Nanobody variants against PTS galactitol transporter subunit IIB

The target, PTS galactitol transporter subunit IIB: MAKKRVLVACGTSIATATHAANSVQDLAKDAGIEIETAQCKAAEIHGKIQTYSPHVIIAMTPVPDDLGVPTFNGVAFLSGIGLDQLKADILEELKKE

The starting nanobody: QVQLQESGGGLVQAGGSLRLSCAASGYTGTFDIMGWYRQAPGKEREFVAAIDVDGSTAYADSVKGRFTISRDNAKNTVYLQMNSLKPEDTAVYYCAASPGYSHWGDMYWGQGTQVTVSS

Folding the sequences together gives this model.
Amino acid sequence: MAKKRVLVACGTSIATATHAANSVQDLAKDAGIEIETAQCKAAEIHGKIQTYSPHVIIAMTPVPDDLGVPTFNGVAFLSGIGLDQLKADILEELKKE
Amino acid sequence: QVQLQESGGGLVQAGGSLRLSCAASGYTGTFDIMGWYRQAPGKEREFVAAIDVDGSTAYADSVKGRFTISRDNAKNTVYLQMNSLKPEDTAVYYCAASPGYSHWGDMYWGQGTQVTVSS
Repeated sequence: MAKKRVLVACGTSIATATHAANSVQDLAKDAGIEIETAQCKAAEIHGKIQTYSPHVIIAMTPVPDDLGVPTFNGVAFLSGIGLDQLKADILEELKKE
Repeated sequence: QVQLQESGGGLVQAGGSLRLSCAASGYTGTFDIMGWYRQAPGKEREFVAAIDVDGSTAYADSVKGRFTISRDNAKNTVYLQMNSLKPEDTAVYYCAASPGYSHWGDMYWGQGTQVTVSS
């Protein structure tokens, strides 16, 4: 697949989702990987999965762990704690066929 | 099997203080990250504070300066000192712990403890 789709799910703050989306775009750009991003509220995640078909989900709040899509804890983009590991793990997933 | 048990919740008047504790059992190592999340009625669970194994901390903006997270690695226990409490702090507080930083599915969760702040 040429281009991966990344869905960023937020709880109560759209600004945190936008920050995470920008961070993953920067991460992918630095690795030479082209991606697209979309955002939704966590409450809408099941419907958004069906319409967007994401390869990766980054959630800024806990979401169900049985979504069928690799799902990452995006809080490190805000906190800085564990950020290097989060970036490495997301990038590893983006490189998969 | 890993179990997280919160304690220290309760009813307190605005301006008051509470100290939450969460002890982990059934885990043979030290968690890389421990933290606290909270969920008010009708809202999504949100991040409150986290502390890594080396003592680095992070807080949600809404609690900075009022809440302090700490941990005791030998006891696999995390604490949350909550000062200057406000009615908007009313929520179920969940302890969380992970051997890594990246996946919601790797998080262990407590059952939650109710904190109610009356005006």

The site centres on a target strand carrying Phe72 and Asn73. Nearby lie the target's Thr61 and Pro62 loop, its hydrophobic Val75 and Ile81, and a helix bearing Asp89. The nanobody meets the strand with CDR3, its third binding loop, while CDR1, CDR2 and the framework cover the surroundings.

Numbering runs sequentially along each chain rather than by an antibody scheme, and all swaps are in the binder. Every structure and binding effect here comes from computation, with nothing measured.

Problem: The starting nanobody is the first working design. What follows from changing serine 56 to threonine, serine 102 to arginine and tryptophan 104 to serine?

Solution: Computed binding goes down. In CDR3, Ser102 normally hydrogen-bonds to target Asp89, and Trp104 rests against target Ala59, Thr61, Pro62, Asn73 and Val75. Ser56 in CDR2 only grazes target Ile81. The mutant cannot be placed reliably, so lost CDR3 contacts are only a possible cause.

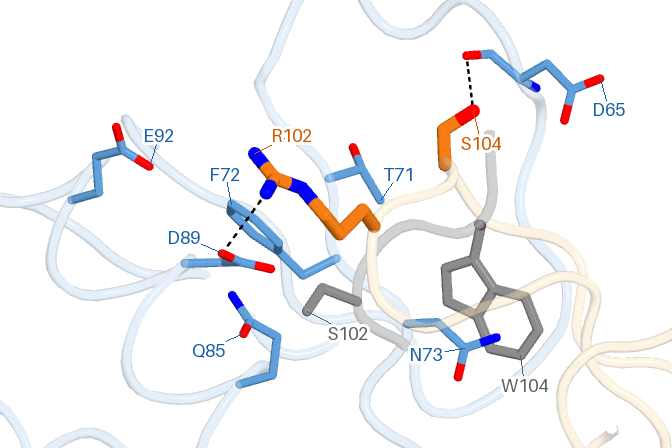
Tryptophan 104 to serine and serine 102 to arginine, with old side chains gray, new ones orange and target residues, including Asn73 and Asp89, blue. In every panel, a dashed line is a polar contact in that particular model; the discussion ignores those that don't recur across predictions.

Problem: How does a mutant combining aspartate 52 to serine, histidine 103 to leucine and tryptophan 104 to phenylalanine fare?

Solution: It underperforms in silico. Originally Asp52 in CDR2 skims target Ile81, His103 lies against target Phe72, and Trp104 hydrogen-bonds to the target backbone. Phenylalanine lacks tryptophan's size and ring NH, which may matter, but no dependable structure emerges to check this.

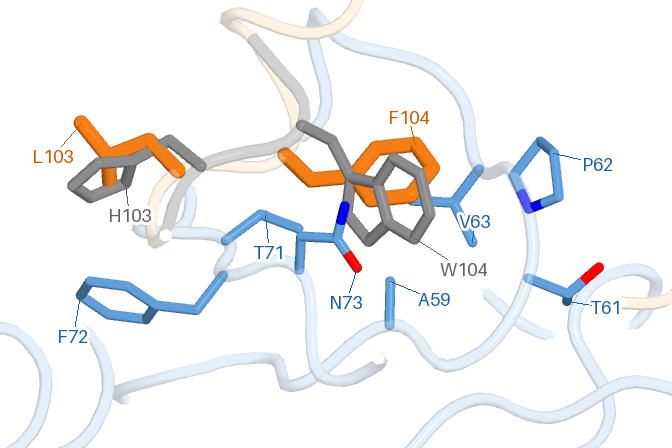
Tryptophan 104 to phenylalanine and histidine 103 to leucine, with target Ala59, Pro62 and Phe72.

Problem: What is the effect of proline 99 to arginine with glycine 105 to arginine, both in CDR3?

Solution: The predicted effect is strongly positive, and this becomes the working design. Direct contacts do not explain it: position 99 has no lasting partner, and position 105 only brushes target Asp65, before and after. In the framework, Glu44 gains contact with target Thr61, and Phe47 with target Ser79. An altered loop shape or attraction to the aspartate might contribute.

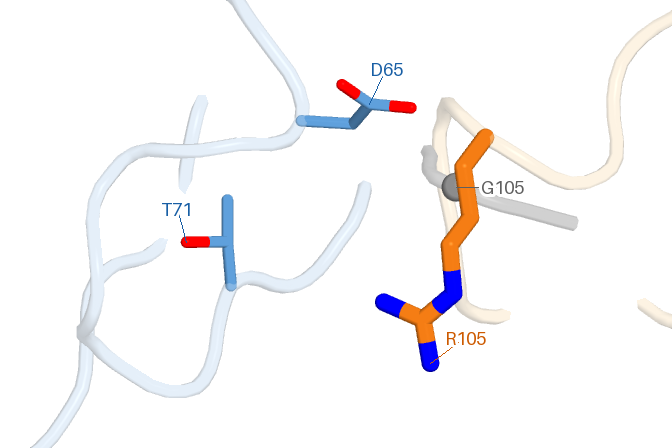
Glycine 105 to arginine, with target Asp65 and Thr71.

Problem: What happens with tryptophan 104 to isoleucine and arginine 105 to glutamate?

Solution: Computed binding drops steeply. In the working design, Trp104 hydrogen-bonds to the backbone of target Ala59 and Thr61. Isoleucine loses those bonds and lies against target Asp65, Thr71, Phe72 and Asn73. Glu105 hardly reaches the target, though its negative charge may be unwelcome near target Asp65.

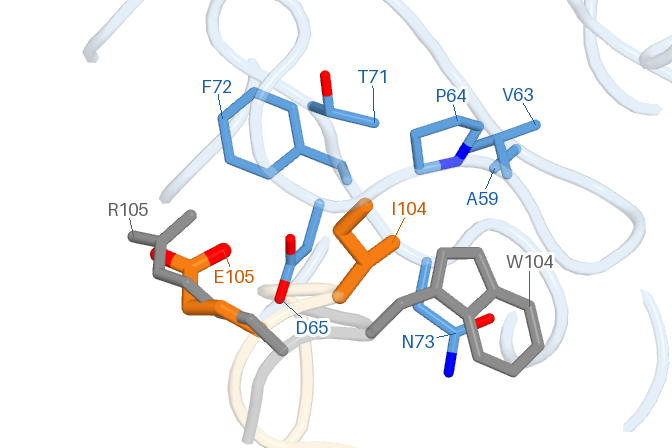
Tryptophan 104 to isoleucine and arginine 105 to glutamate, with target Ala59, Asp65 and Thr71.

Problem: Does aspartate 52 to glycine with methionine 107 to tyrosine help or hurt?

Solution: Computed binding goes up, and both swaps are kept. Met107 in CDR3 scarcely meets target Asn73, whereas the more polar tyrosine hydrogen-bonds to it. Position 52 stays at the fringe of target Ile81. The new bond may help, but neither swap is tested alone.

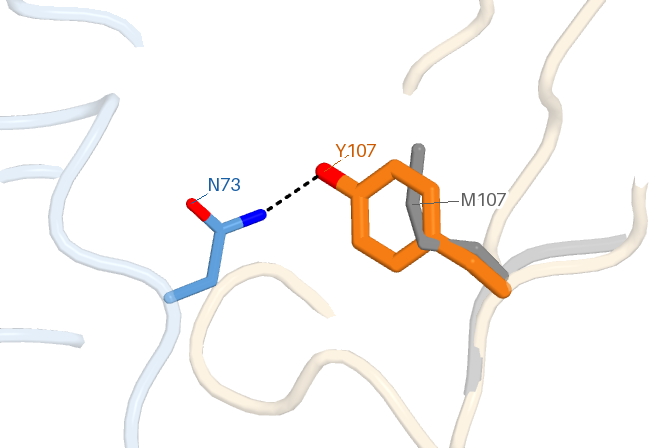
Methionine 107 to tyrosine, with target Asn73.

Problem: What comes of serine 56 to valine plus serine 102 to leucine?

Solution: The predicted effect is strongly negative. Val56 now rests on target Ile81, and Leu102 keeps the backbone bond to target Asn73 while adding contact with target Gln85. However, leucine has no hydroxyl to bond with target Asp89. Extra packing apparently fails to make up for a greasy group beside that charge.

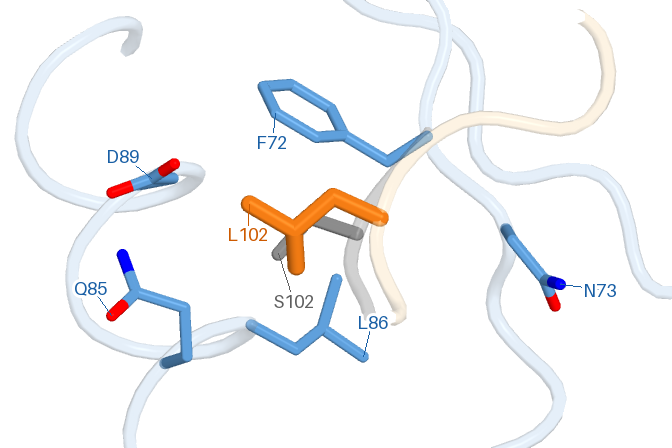
Serine 102 to leucine, with target Asn73, Gln85 and Asp89.

Problem: How do histidine 103 to tryptophan, tryptophan 104 to isoleucine and tyrosine 107 to methionine perform together?

Solution: The mutant underperforms badly in silico. Trp103 lies against target Pro70 and Phe72 but lacks histidine's bond to the backbone of target Thr71. Ile104 pairs its own backbone with that threonine, abandoning target Ala59 and Thr61 as hydrogen-bond partners. Met107 touches target Asn73 without bonding. Any of these losses could contribute.

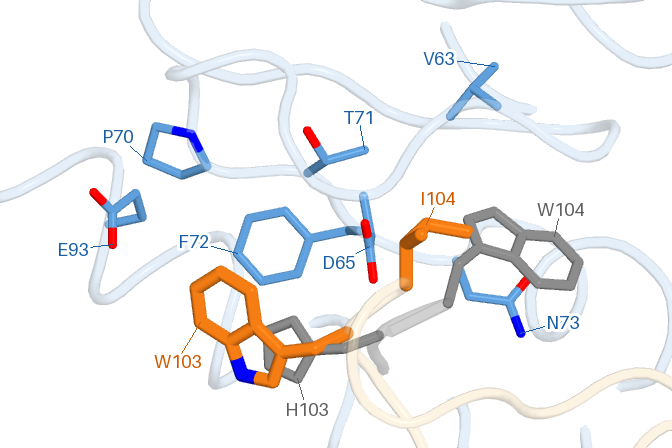
Tryptophan 104 to isoleucine and histidine 103 to tryptophan, with target Pro70, Thr71 and Phe72.

Problem: What about tryptophan 104 to tyrosine with arginine 105 to asparagine?

Solution: Computed binding declines. Tyrosine still covers target Pro62 and Asn73, but its hydrogen bonds go to the backbone of target Val63 and Thr71, suggesting that a different aromatic ring seats differently. Asn105 loses arginine's faint contact with target Asp65, and the bond from framework Glu46 to target Thr12 disappears.

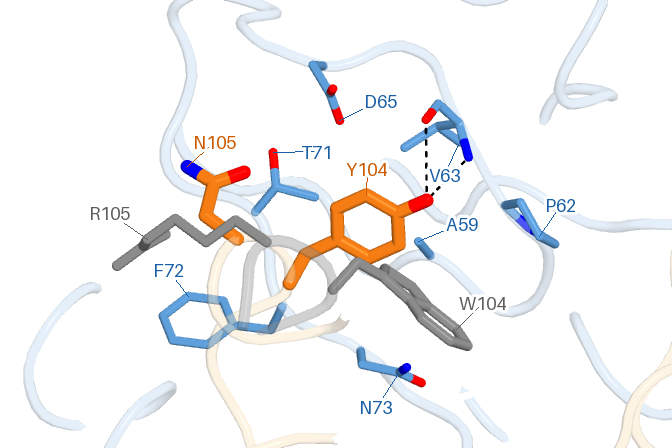
Tryptophan 104 to tyrosine and arginine 105 to asparagine, with target Pro62, Val63 and Asp65.

Problem: What results from serine 102 to valine and tryptophan 104 to methionine?

Solution: The predicted effect is large and negative. Valine touches more of the target than serine but cannot hydrogen-bond to target Asp89. Flexible methionine stays beside the target strand, leaving the target's Thr61, Pro62 and Val75, which tryptophan covers. Both swaps plausibly loosen CDR3.

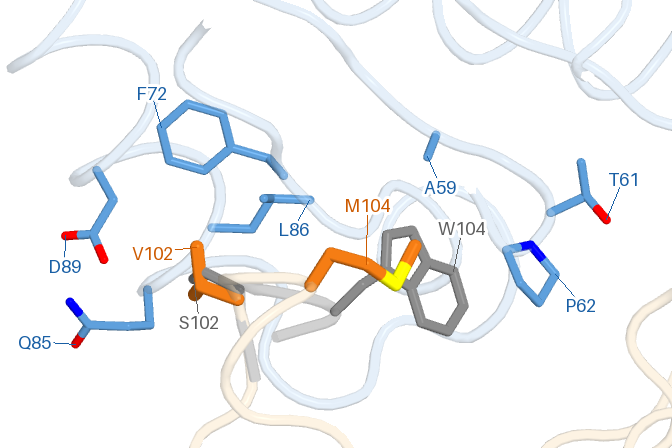
Tryptophan 104 to methionine and serine 102 to valine, with target Thr61, Pro62 and Asp89.

Problem: How does the design respond to isoleucine 33 to proline in CDR1, with isoleucine 51 to leucine and alanine 58 to glycine in CDR2?

Solution: The mutant outperforms the working design in silico and replaces it. Pro33 keeps the contact with target Ile81, Leu51 remains marginal, and Gly58 eases off target Ser79 and Ile81. Framework Phe47 gains target Leu78 and Ser79, and binder Arg105 settles against target Asp65, although binder Tyr107 loses its hydrogen bond. Less bulk may let neighbours sit closer, but no single swap can be credited.

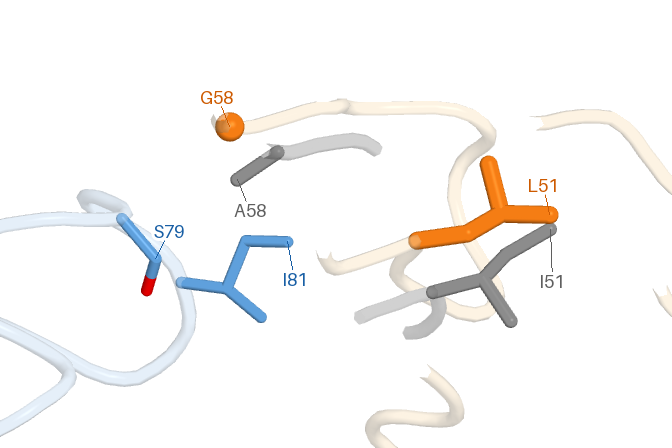
Alanine 58 to glycine and isoleucine 51 to leucine, with target Ser79 and Ile81.

Problem: What does histidine 103 to leucine do alongside tryptophan 104 to isoleucine?

Solution: Computed binding falls sharply. Leu103 still meets target Phe72 but drops the bond to target Thr71, and Ile104 gives up the bonds to target Ala59 and Thr61. The salt bridge from binder Arg105 to target Asp65 also breaks, suggesting that the disturbance spreads along CDR3.

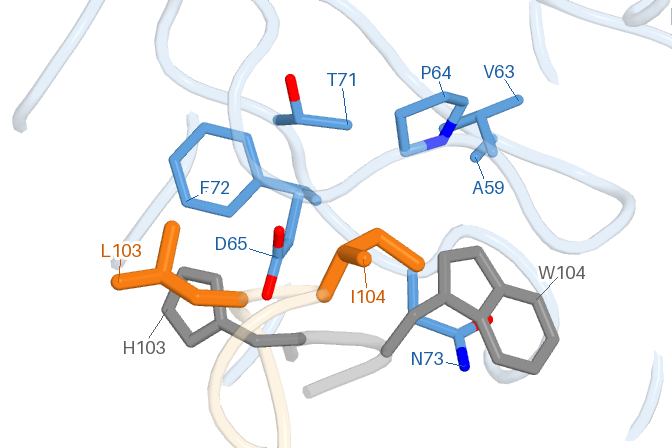
Tryptophan 104 to isoleucine and histidine 103 to leucine, with target Asp65, Thr71 and Phe72.

Problem: What is expected from alanine 50 to phenylalanine, tryptophan 104 to leucine and tyrosine 107 to serine?

Solution: The predicted effect is heavily negative. Beforehand, Ala50 in CDR2 just reaches target Ser79 and Ile81, and Tyr107 grazes target Asn73. Crowding at position 50 or loss of tryptophan's broad ring could be responsible, but the modelled complex is too uncertain to say.

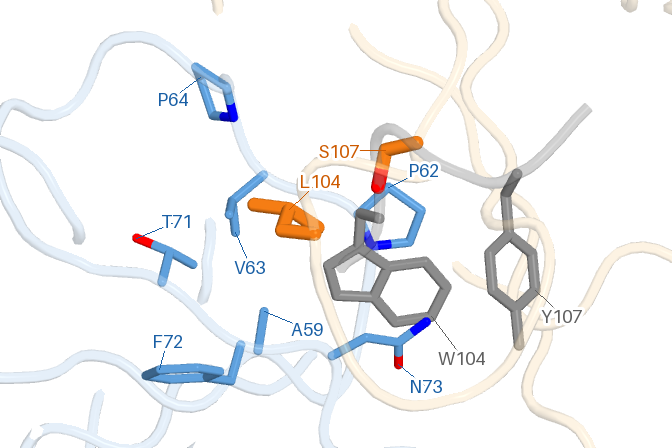
Tryptophan 104 to leucine and tyrosine 107 to serine, with target Ala59, Pro62 and Asn73.

Problem: Within CDR2, how do glycine 52 to phenylalanine and glycine 58 to leucine fare?

Solution: The mutant underperforms by a wide margin in silico. Both glycines sit at the edge of target Ile81. Large side chains may not fit there or may distort the loop, though there is no trustworthy binding arrangement to confirm either idea.

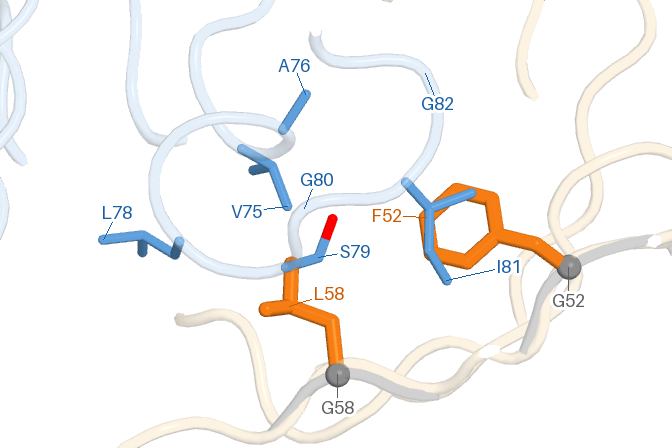
Glycine 52 to phenylalanine and glycine 58 to leucine, overlaid on the earlier design's pose, with target Ser79 and Ile81.

Problem: What follows from alanine 50 to tyrosine and tyrosine 107 to methionine?

Solution: Computed binding goes far down. Tyr50 gains packing against target Val75 and Ser79, while position 107 stays peripheral. Yet binder Trp104 loses its bond to target Ala59, and binder Tyr101 parts from target Gln85. The added ring may lever other parts of the interface out of place.

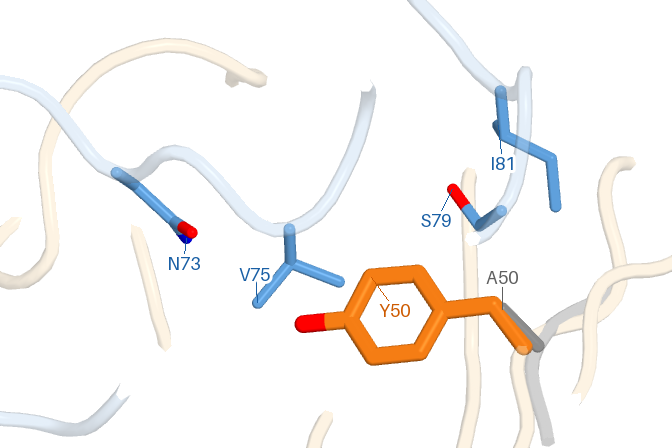
Alanine 50 to tyrosine, with target Val75, Ser79 and Ile81.

Problem: How does threonine 57 to tyrosine with serine 102 to lysine compare?

Solution: It greatly underperforms in silico. Position 57 in CDR2 only skirts target Ser79 and Ile81 either way. Lys102 keeps the backbone bond to target Asn73 and forms a salt bridge with target Asp89. Opposite charges thus guarantee no predicted gain: a compact serine may fit better, though the tyrosine could share the blame.

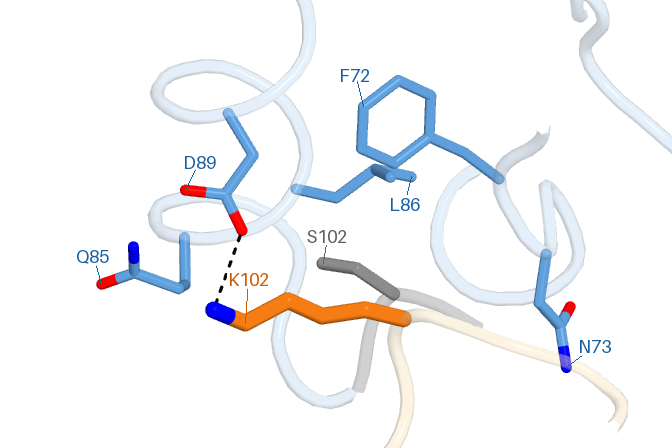
Serine 102 to lysine, with target Asn73, Gln85 and Asp89.

Problem: What happens when serine 102 to arginine accompanies tryptophan 104 to leucine?

Solution: Computed binding is much lower. Arg102 makes a salt bridge with target Asp89 but loses the backbone pairing with target Asn73. Leu104 trades tryptophan's contacts for target Thr71, and framework Glu44 and Arg45 lose packing on the target's loops. The binder appears to lose its seating.

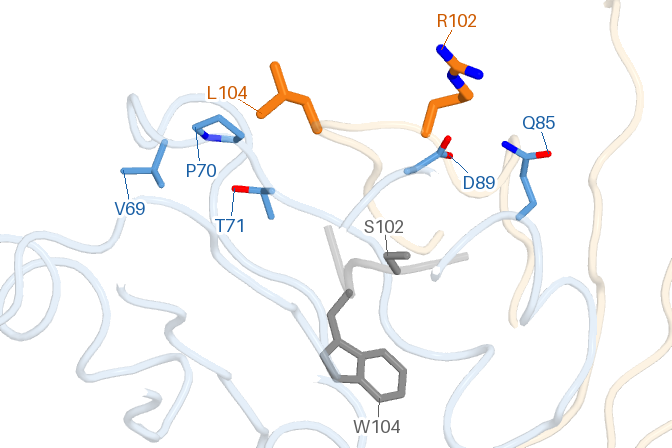
Tryptophan 104 to leucine and serine 102 to arginine, with the old binder overlaid on the new pose beside target Thr71 and Asp89.

The best design overall: QVQLQESGGGLVQAGGSLRLSCAASGYTGTFDPMGWYRQAPGKEREFVAALGVDGSTGYADSVKGRFTISRDNAKNTVYLQMNSLKPEDTAVYYCAASRGYSHWRDYYWGQGTQVTVSS

It carries Pro33, Leu51, Gly52, Gly58, Arg99, Arg105 and Tyr107. It far outperforms the start in silico, and its interface is modelled with confidence.

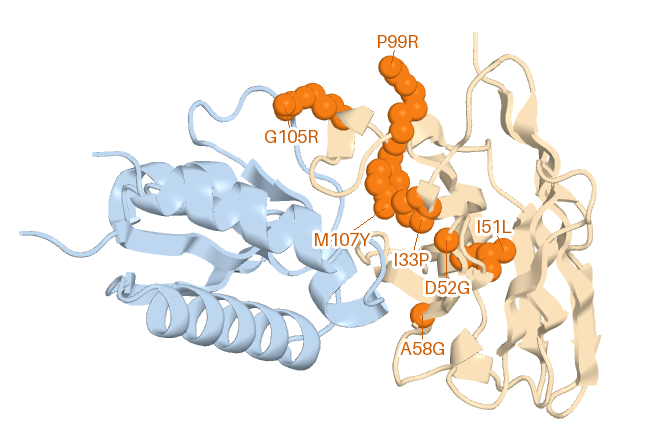
The final complex, with the target pale blue, the binder pale orange and side chains that differ from the start as orange spheres.

Against this target, the predictions favor a CDR3 that combines packing with backbone hydrogen bonds. Position 102 suits a small serine that bonds to target Asn73 and Asp89. Position 103 suits histidine, against target Thr71 and Phe72. Position 104 suits tryptophan, which spans target Pro62 and Val75 and bonds to the backbone of target Ala59 and Thr61. Every mutant replacing one of these underperforms, although each carries more than one swap.

Around that core, the predictions favor arginines at 99 and 105 as a pair, the latter beside target Asp65, and tyrosine at 107 together with glycine at 52. Framework Glu44, Arg45, Glu46 and Trp109 meet the target's loops, while the binder's Pro33, Tyr37 and Phe47 cover the hydrophobic patch around target Val75 and Ile81. The changes to avoid appear to be bulky side chains at binder positions 50, 52 and 58, greasy or long charged ones at 102, and smaller substitutes for Trp104.